# Side-chain swaps in a minibinder against PTS fructose transporter subunit IIB

The target was PTS fructose transporter subunit IIB from Bacillota.

Target sequence: MKLVVVTACLAGVAHSKMVAAALKKEAEARGHECFTEMQGGYNMTDRLSKDVCQAADVVIFAHAIAVANADRFNGKPIIKVPIDKAIRNIPALMDKAEEVYAQQQK

Starting binder sequence: SKERNARELKAIFIDVLREDARRASGAQKRAVERSAREMANMEDLDVRKFKKIARRLRRARLFEMAEMVQALIDILEGPEDDDPFHAQ

Co-folded model of the target and the binder:
Amino acid sequence: MKLVVVTACLAGVAHSKMVAAALKKEAEARGHECFTEMQGGYNMTDRLSKDVCQAADVVIFAHAIAVANADRFNGKPIIKVPIDKAIRNIPALMDKAEEVYAQQQK
Amino acid sequence: SKERNARELKAIFIDVLREDARRASGAQKRAVERSAREMANMEDLDVRKFKKIARRLRRARLFEMAEMVQALIDILEGPEDDDPFHAQ
Repeated sequence: MKLVVVTACLAGVAHSKMVAAALKKEAEARGHECFTEMQGGYNMTDRLSKDVCQAADVVIFAHAIAVANADRFNGKPIIKVPIDKAIRNIPALMDKAEEVYAQQQK
Repeated sequence: SKERNARELKAIFIDVLREDARRASGAQKRAVERSAREMANMEDLDVRKFKKIARRLRRARLFEMAEMVQALIDILEGPEDDDPFHAQ
């Protein structure tokens, strides 16, 4: 599966960085490709290209503020979760992404 | 479980600390290196030791890293969530 993770937070930069890294590590350990984007705060990363976003099978928004440029993900299944909930439940969030992916393959 | 989640996050955070230590200097580098070593040598998830590490990082003005350790503390002290993504 090709997974895109967007974290969006103004404060608590630690949550954004840890969630992005933890989901990427978990996805790759399960044999998925994972691309991450951090919005807001001190650790902002460059926006993923529209081509990368449109190649995604599943998208996760782990956020405390609105995700910028969300139109890049039009037509993709998006799992929206509060960032505080995401950090507490990394393996379960990946399980959910895999369930969504499986539903799309039908 | 919250313990499995905290254990995985600890491993990731050790890697983050070691990467940041390569770019740091002086007292901040020493604080990061000591914190990473203590977390790597920790056999169990010890909230008291995490609190000590968070205080060390704050004294070194490494507030972002201290907040990462605080997230581990919050997970371990918080309630267990059985079905975290069930829609209401």

Every structure and binding effect described here was predicted by computation rather than measured.

## Positions on binder helices 1 and 4

The first mutant, N5E in helix 1, was predicted to bind less strongly than the starting design. N5 had hydrogen-bonded to the backbone of target I87 and R88 and rested against R88. Glutamate cannot donate hydrogen bonds as asparagine does, a possible cause, but the mutant could not be placed reliably and its contacts remained unknown.

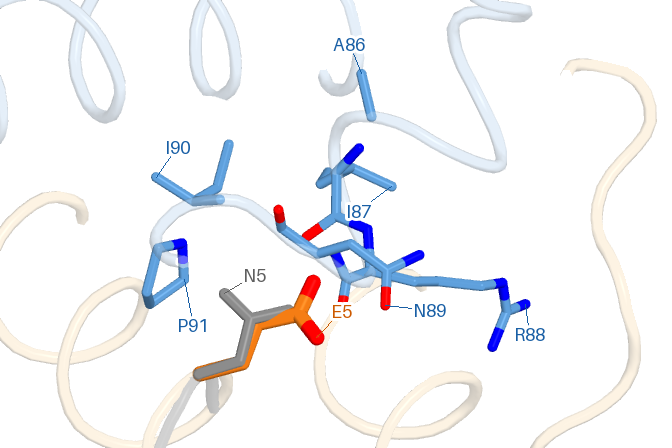
N5E laid onto the earlier design's pose, with the old side chain gray, the new one orange and target residues A86 to P91 blue. Each close-up shows one of several predicted models, with close polar atoms joined by dashes; the text goes by what most predictions agree on, which may be fewer bonds.

As far as predicted binding went, E64S in helix 4 was neutral. Serine traded glutamate's contact with target V13 for a hydrogen bond to the backbone of A14. Elsewhere, binder E8 left the like charge of target E26 and paired with K25, to no net benefit.

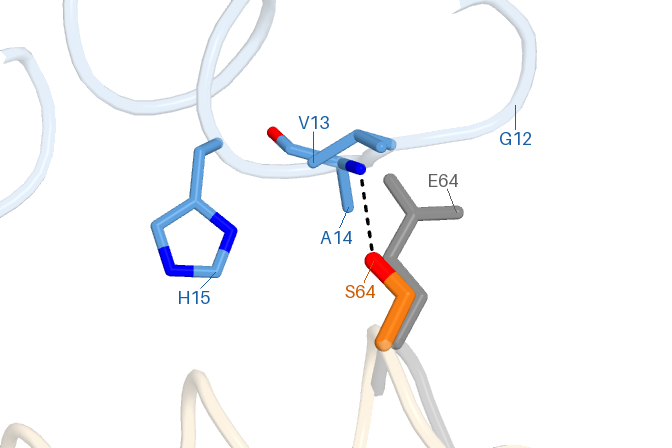
E64S beside target G12 to H15, with the old binder laid onto the new pose.

E64K made no appreciable difference to modelled complex formation. Lysine gave up target V13 and only grazed target A11, while binder N5 gained contact with target I90. Tolerance of a charge reversal suggested that little depended on this glutamate.

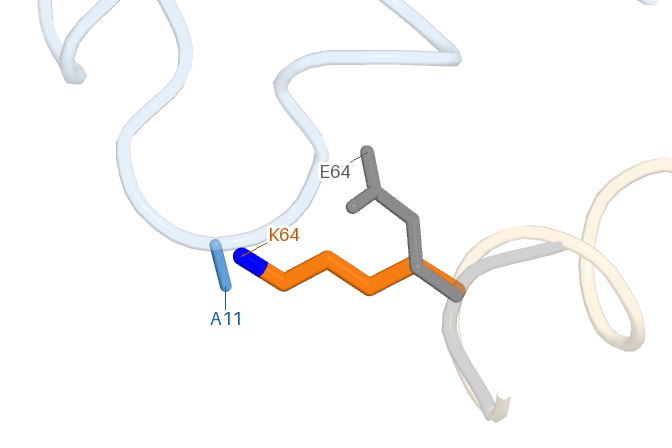
E64K near target A11, with the old binder laid onto the new pose.

The N5M mutant seemed, in the prediction, to bind about as strongly as the starting design. Methionine replaced the backbone hydrogen bonds with packing against target E26, I90 and P91, and binder L9 lost target I87. Binder E64 meanwhile gained hydrogen bonds to the backbone of target V13, A14 and H15, which may have compensated.

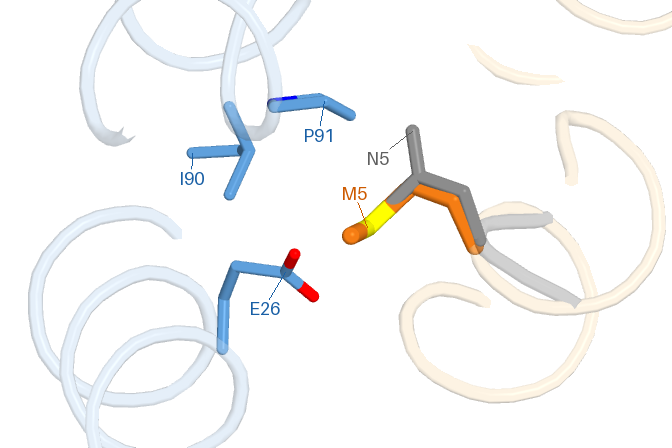
N5M with target E26, I90 and P91, the old binder laid onto the new pose.

For predicted binding, the helix 1 swap I12V was beneficial, and this mutant became the current lead. Isoleucine had touched target A21, A22 and K25, whereas valine kept only the alanines. The smaller side chain may have let the helices settle together, since binder N5 gained a hydrogen bond to the backbone of target I90 and binder E64 reached target A14.

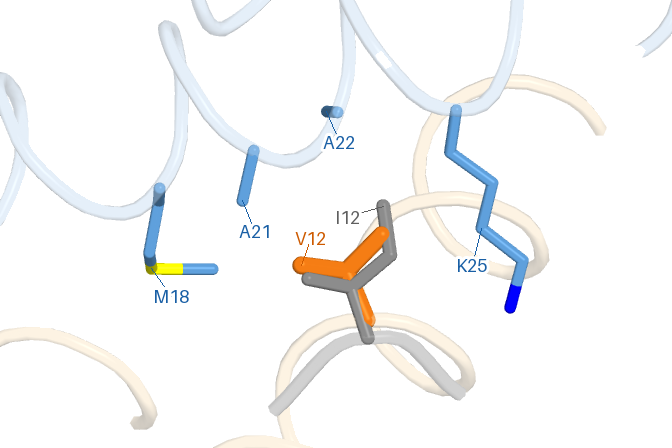
I12V facing target M18, A21, A22 and K25.

## The binder's tail loop

The computed consequence of F85I was a loss in binding relative to the current lead. The binder's phenylalanine had spanned target V81, K85, N89, A92, L93 and K96, but isoleucine reached only L93 and K96. Binder P84 also lost target N89 and A92, although binder D81 gained a hydrogen bond to N89. This broad patch probably suited an aromatic ring better than a compact, branched side chain.

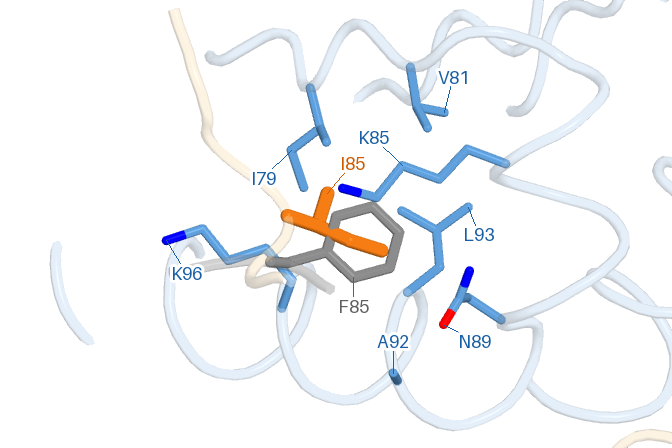
Binder swap F85I among target V81, K85, N89, A92, L93 and K96.

## The faces of helices 1 and 4

The A11D mutant, altered in helix 1, appeared in the model to bind about as strongly as the current lead. Alanine had only brushed target K25, and aspartate formed a salt bridge with it. Surface charge pairs often repay little more than the cost of displacing water, which may have applied here.

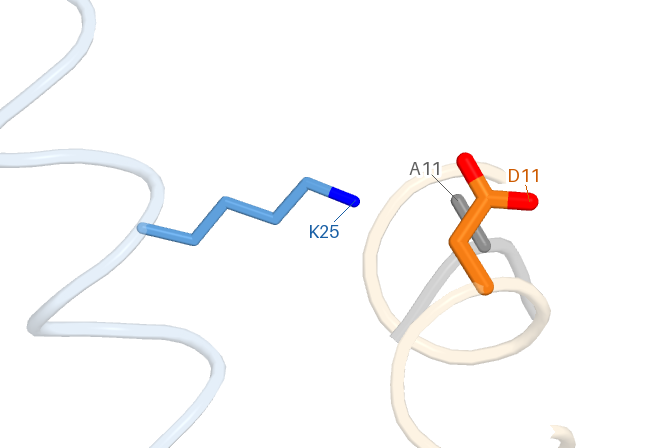
A11D next to target K25.

In terms of predicted binding, E67V in helix 4 was neutral. Glutamate had skimmed target G12, V13 and A14, and valine lay just as lightly against A14 and H15. Apparently neither was buried enough to matter.

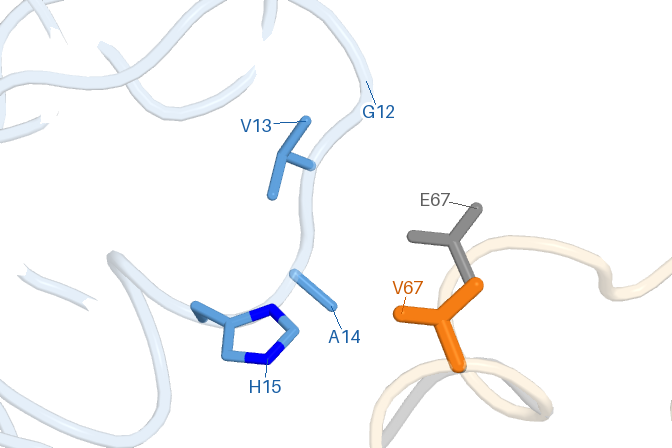
E67V alongside target G12, V13, A14 and H15.

E8I in helix 1 brought a large gain in modelled complex formation and joined I12V in the current lead. Glutamate had sat close to target E26, another negative charge, while isoleucine packed against target A22 and P91. The swap probably helped both by removing repulsion and by covering nonpolar surface, though this mutant could not separate those effects.

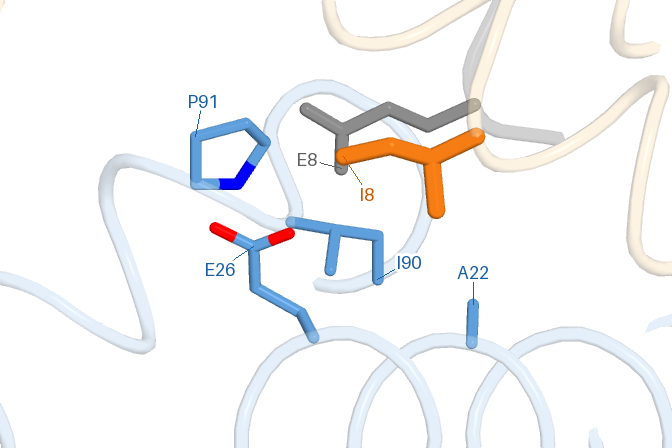
E8I with target A22, E26, I90 and P91.

The N5W mutant was predicted to bind far less strongly than the current lead. Tryptophan lay against target I90 and P91 but made none of asparagine's hydrogen bonds to the backbone of I87, R88 and I90. Binder R4, I8 and L9 also lost their contacts with target P91, A22 and I87, respectively, suggesting that the bulky ring had unseated this end of the helix.

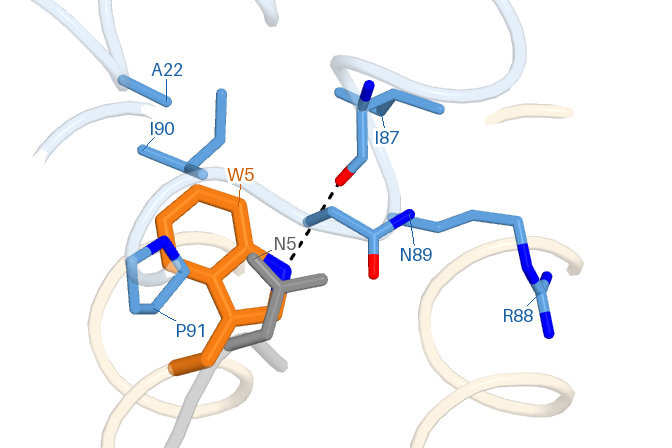
N5W beside target A22 and I87 to P91.

As far as computed binding went, V16F in helix 1 was beneficial, and it was carried into the current lead. Valine had touched only target K17, and the larger ring extended to A21, plausibly burying more nonpolar surface. Other shifts may have contributed: binder A11 settled against target K25, and binder E64 gained packing and a salt bridge with target K17.

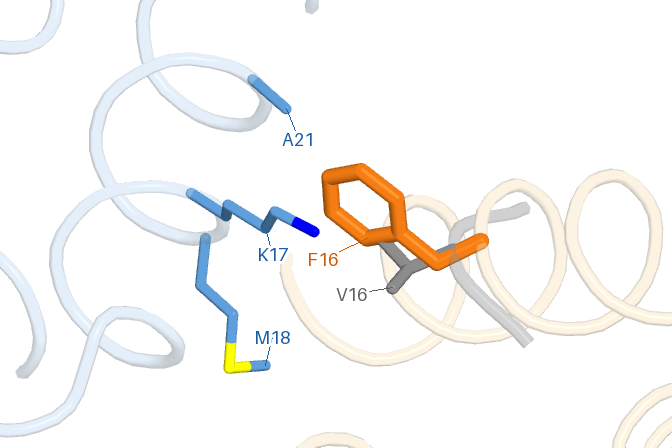
V16F facing target K17, M18 and A21.

The neighbouring swap D15L left predicted complex formation essentially unchanged. Aspartate's salt bridge with target K25 disappeared, and leucine found no lasting contact. Together with A11D, this suggested that pairing a charge with that lysine was worth little.

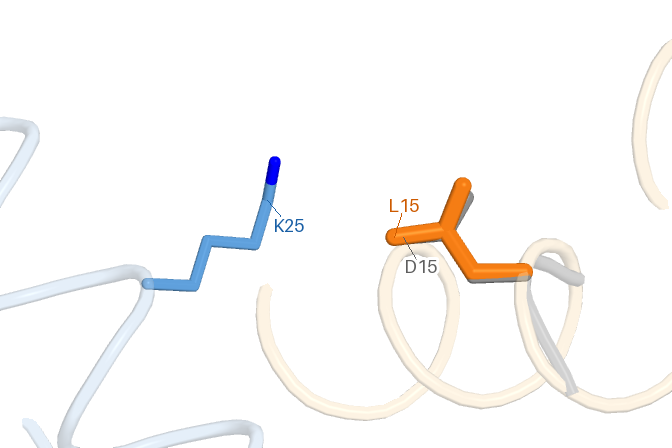
D15L near target K25.

## Helix 4 opposite target V13 and A14

By prediction, the E67K mutant bound about as strongly as the current lead. Lysine rested on target A14, as glutamate had in this lead. Binder F16 gained target M18, while binder E64 exchanged its contacts with target K17 for hydrogen bonds to the backbone of V13 and A14, apparently an even trade.

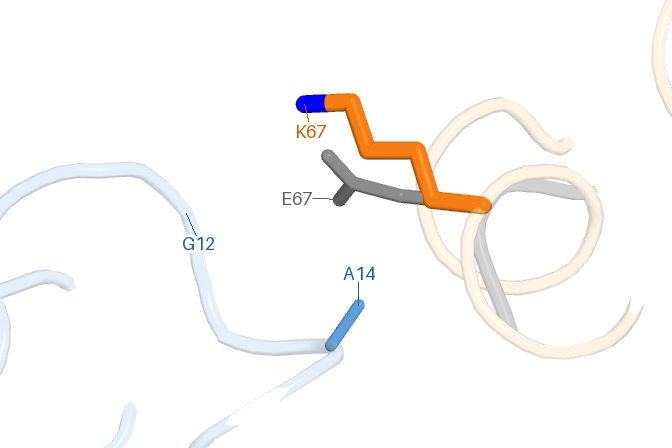
E67K with target G12 and A14.

For modelled binding, E64I was neutral. Isoleucine kept the packing against target V13 and A14 but lost K17, salt bridge included. That made the bridge an unlikely main source of the earlier gain from V16F.

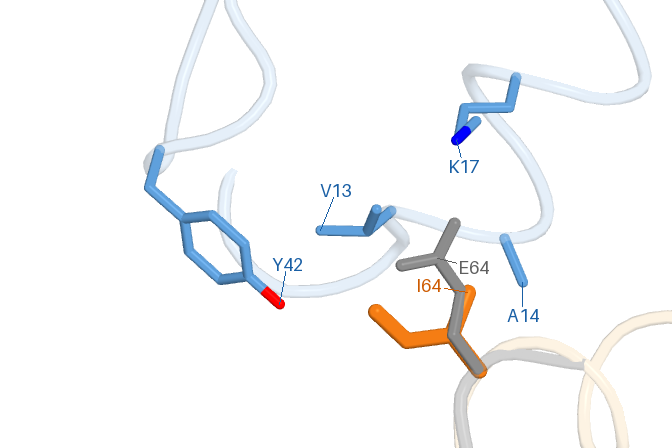
E64I among target V13, A14, K17 and Y42.

## Positions across helices 1, 4 and 2

N5M, now made in the current lead, caused a large loss in predicted complex formation. Methionine packed along target R88 to P91 without the backbone hydrogen bonds. Binder I8 lost target E26 and I90, and binder V12 lost target K25. The same swap had been neutral in the starting design, so the remodelled helix 1 may have relied more on those bonds for its position. A swap tolerated in one background needs retesting in another.

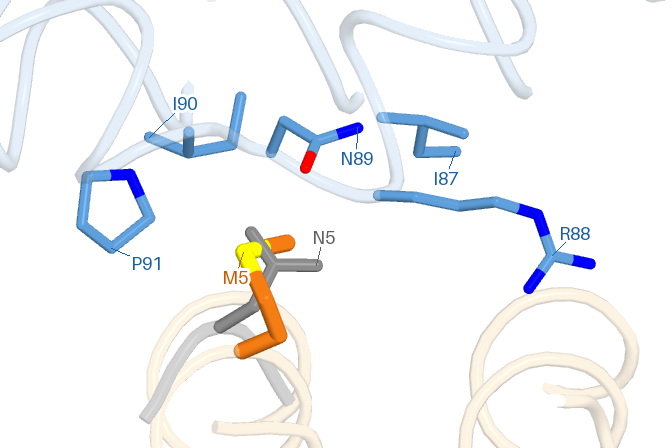
N5M alongside target I87, R88, N89, I90 and P91.

The E67D mutant seemed, by computation, to bind about as strongly as the current lead. The shorter acid kept only a glancing contact with target A14, another sign that this helix 4 position contributed little.

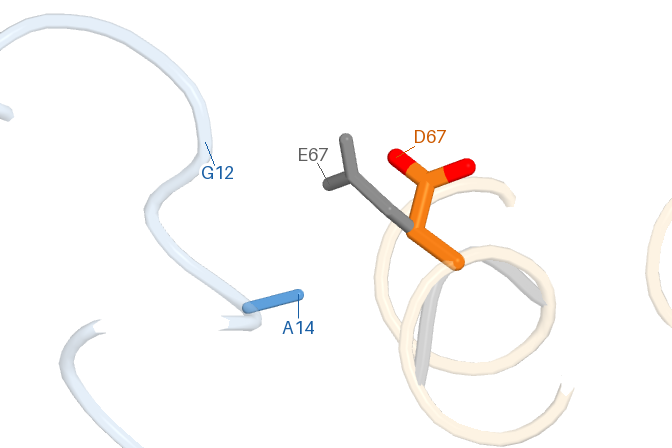
E67D near target G12 and A14.

Where predicted binding was concerned, N5T was neutral. Threonine lost asparagine's hydrogen bond to target I87 and its contact with P91, but retained packing and backbone hydrogen bonds at R88 and I90. A small polar side chain apparently preserved enough of the anchor.

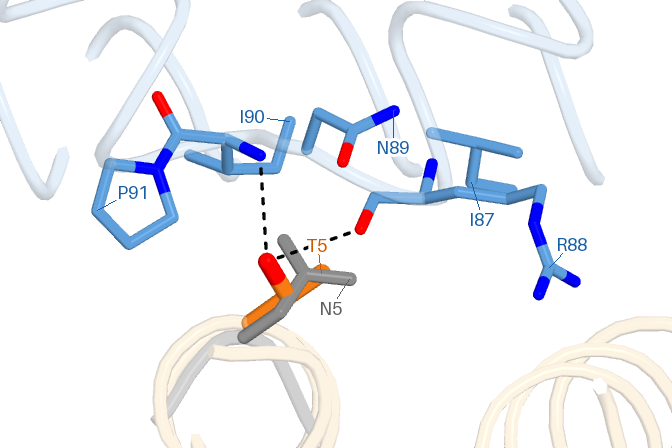
N5T beside target I87 to P91.

A27R in helix 2 made no real difference to modelled complex formation. Neither alanine nor arginine held a consistent contact with the target, so the added charge presumably had no partner to engage.

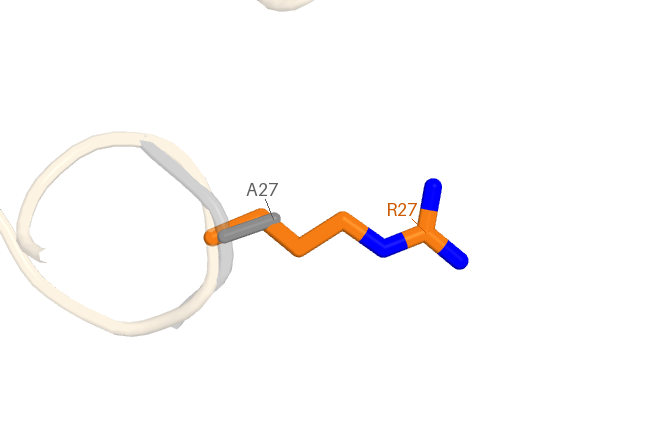
A27R, with no target residue close enough to be drawn.

## The whole interface

The best design overall carried E8I, I12V and V16F, and was predicted to bind far more strongly than the start, with a confidently modelled interface.

Final binder sequence: SKERNARILKAVFIDFLREDARRASGAQKRAVERSAREMANMEDLDVRKFKKIARRLRRARLFEMAEMVQALIDILEGPEDDDPFHAQ

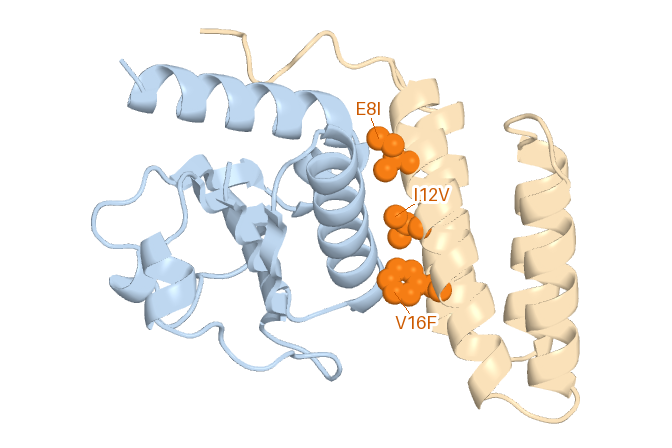
The final complex, with the target pale blue, the binder pale orange and the side chains of E8I, I12V and V16F as orange spheres.

The predictions favored a nonpolar stripe on binder helix 1, sized to fit the target: isoleucine at 8 against target A22 and P91, the smaller valine at 12 over target A21 and A22, and phenylalanine at 16 against target K17 and A21. With that stripe in place, they favored a small hydrogen-bonding residue at binder position 5, asparagine or threonine, to hold the target backbone around R88 and I90. At binder position 85, they preferred phenylalanine for the patch around target V81, A92 and L93. Binder L9 and M68 both packed against target M18 but were never varied, so their importance remained untested.

The predictions argued against an acid at binder position 8 near target E26, against isoleucine at 85, and against glutamate, tryptophan or, in the remodelled helix, methionine at 5. Binder positions 11, 15, 27, 64 and 67 tolerated every swap tried. Against this target, well-fitted nonpolar packing and a backbone anchor counted for more in predicted binding than salt bridges to its K17 or K25.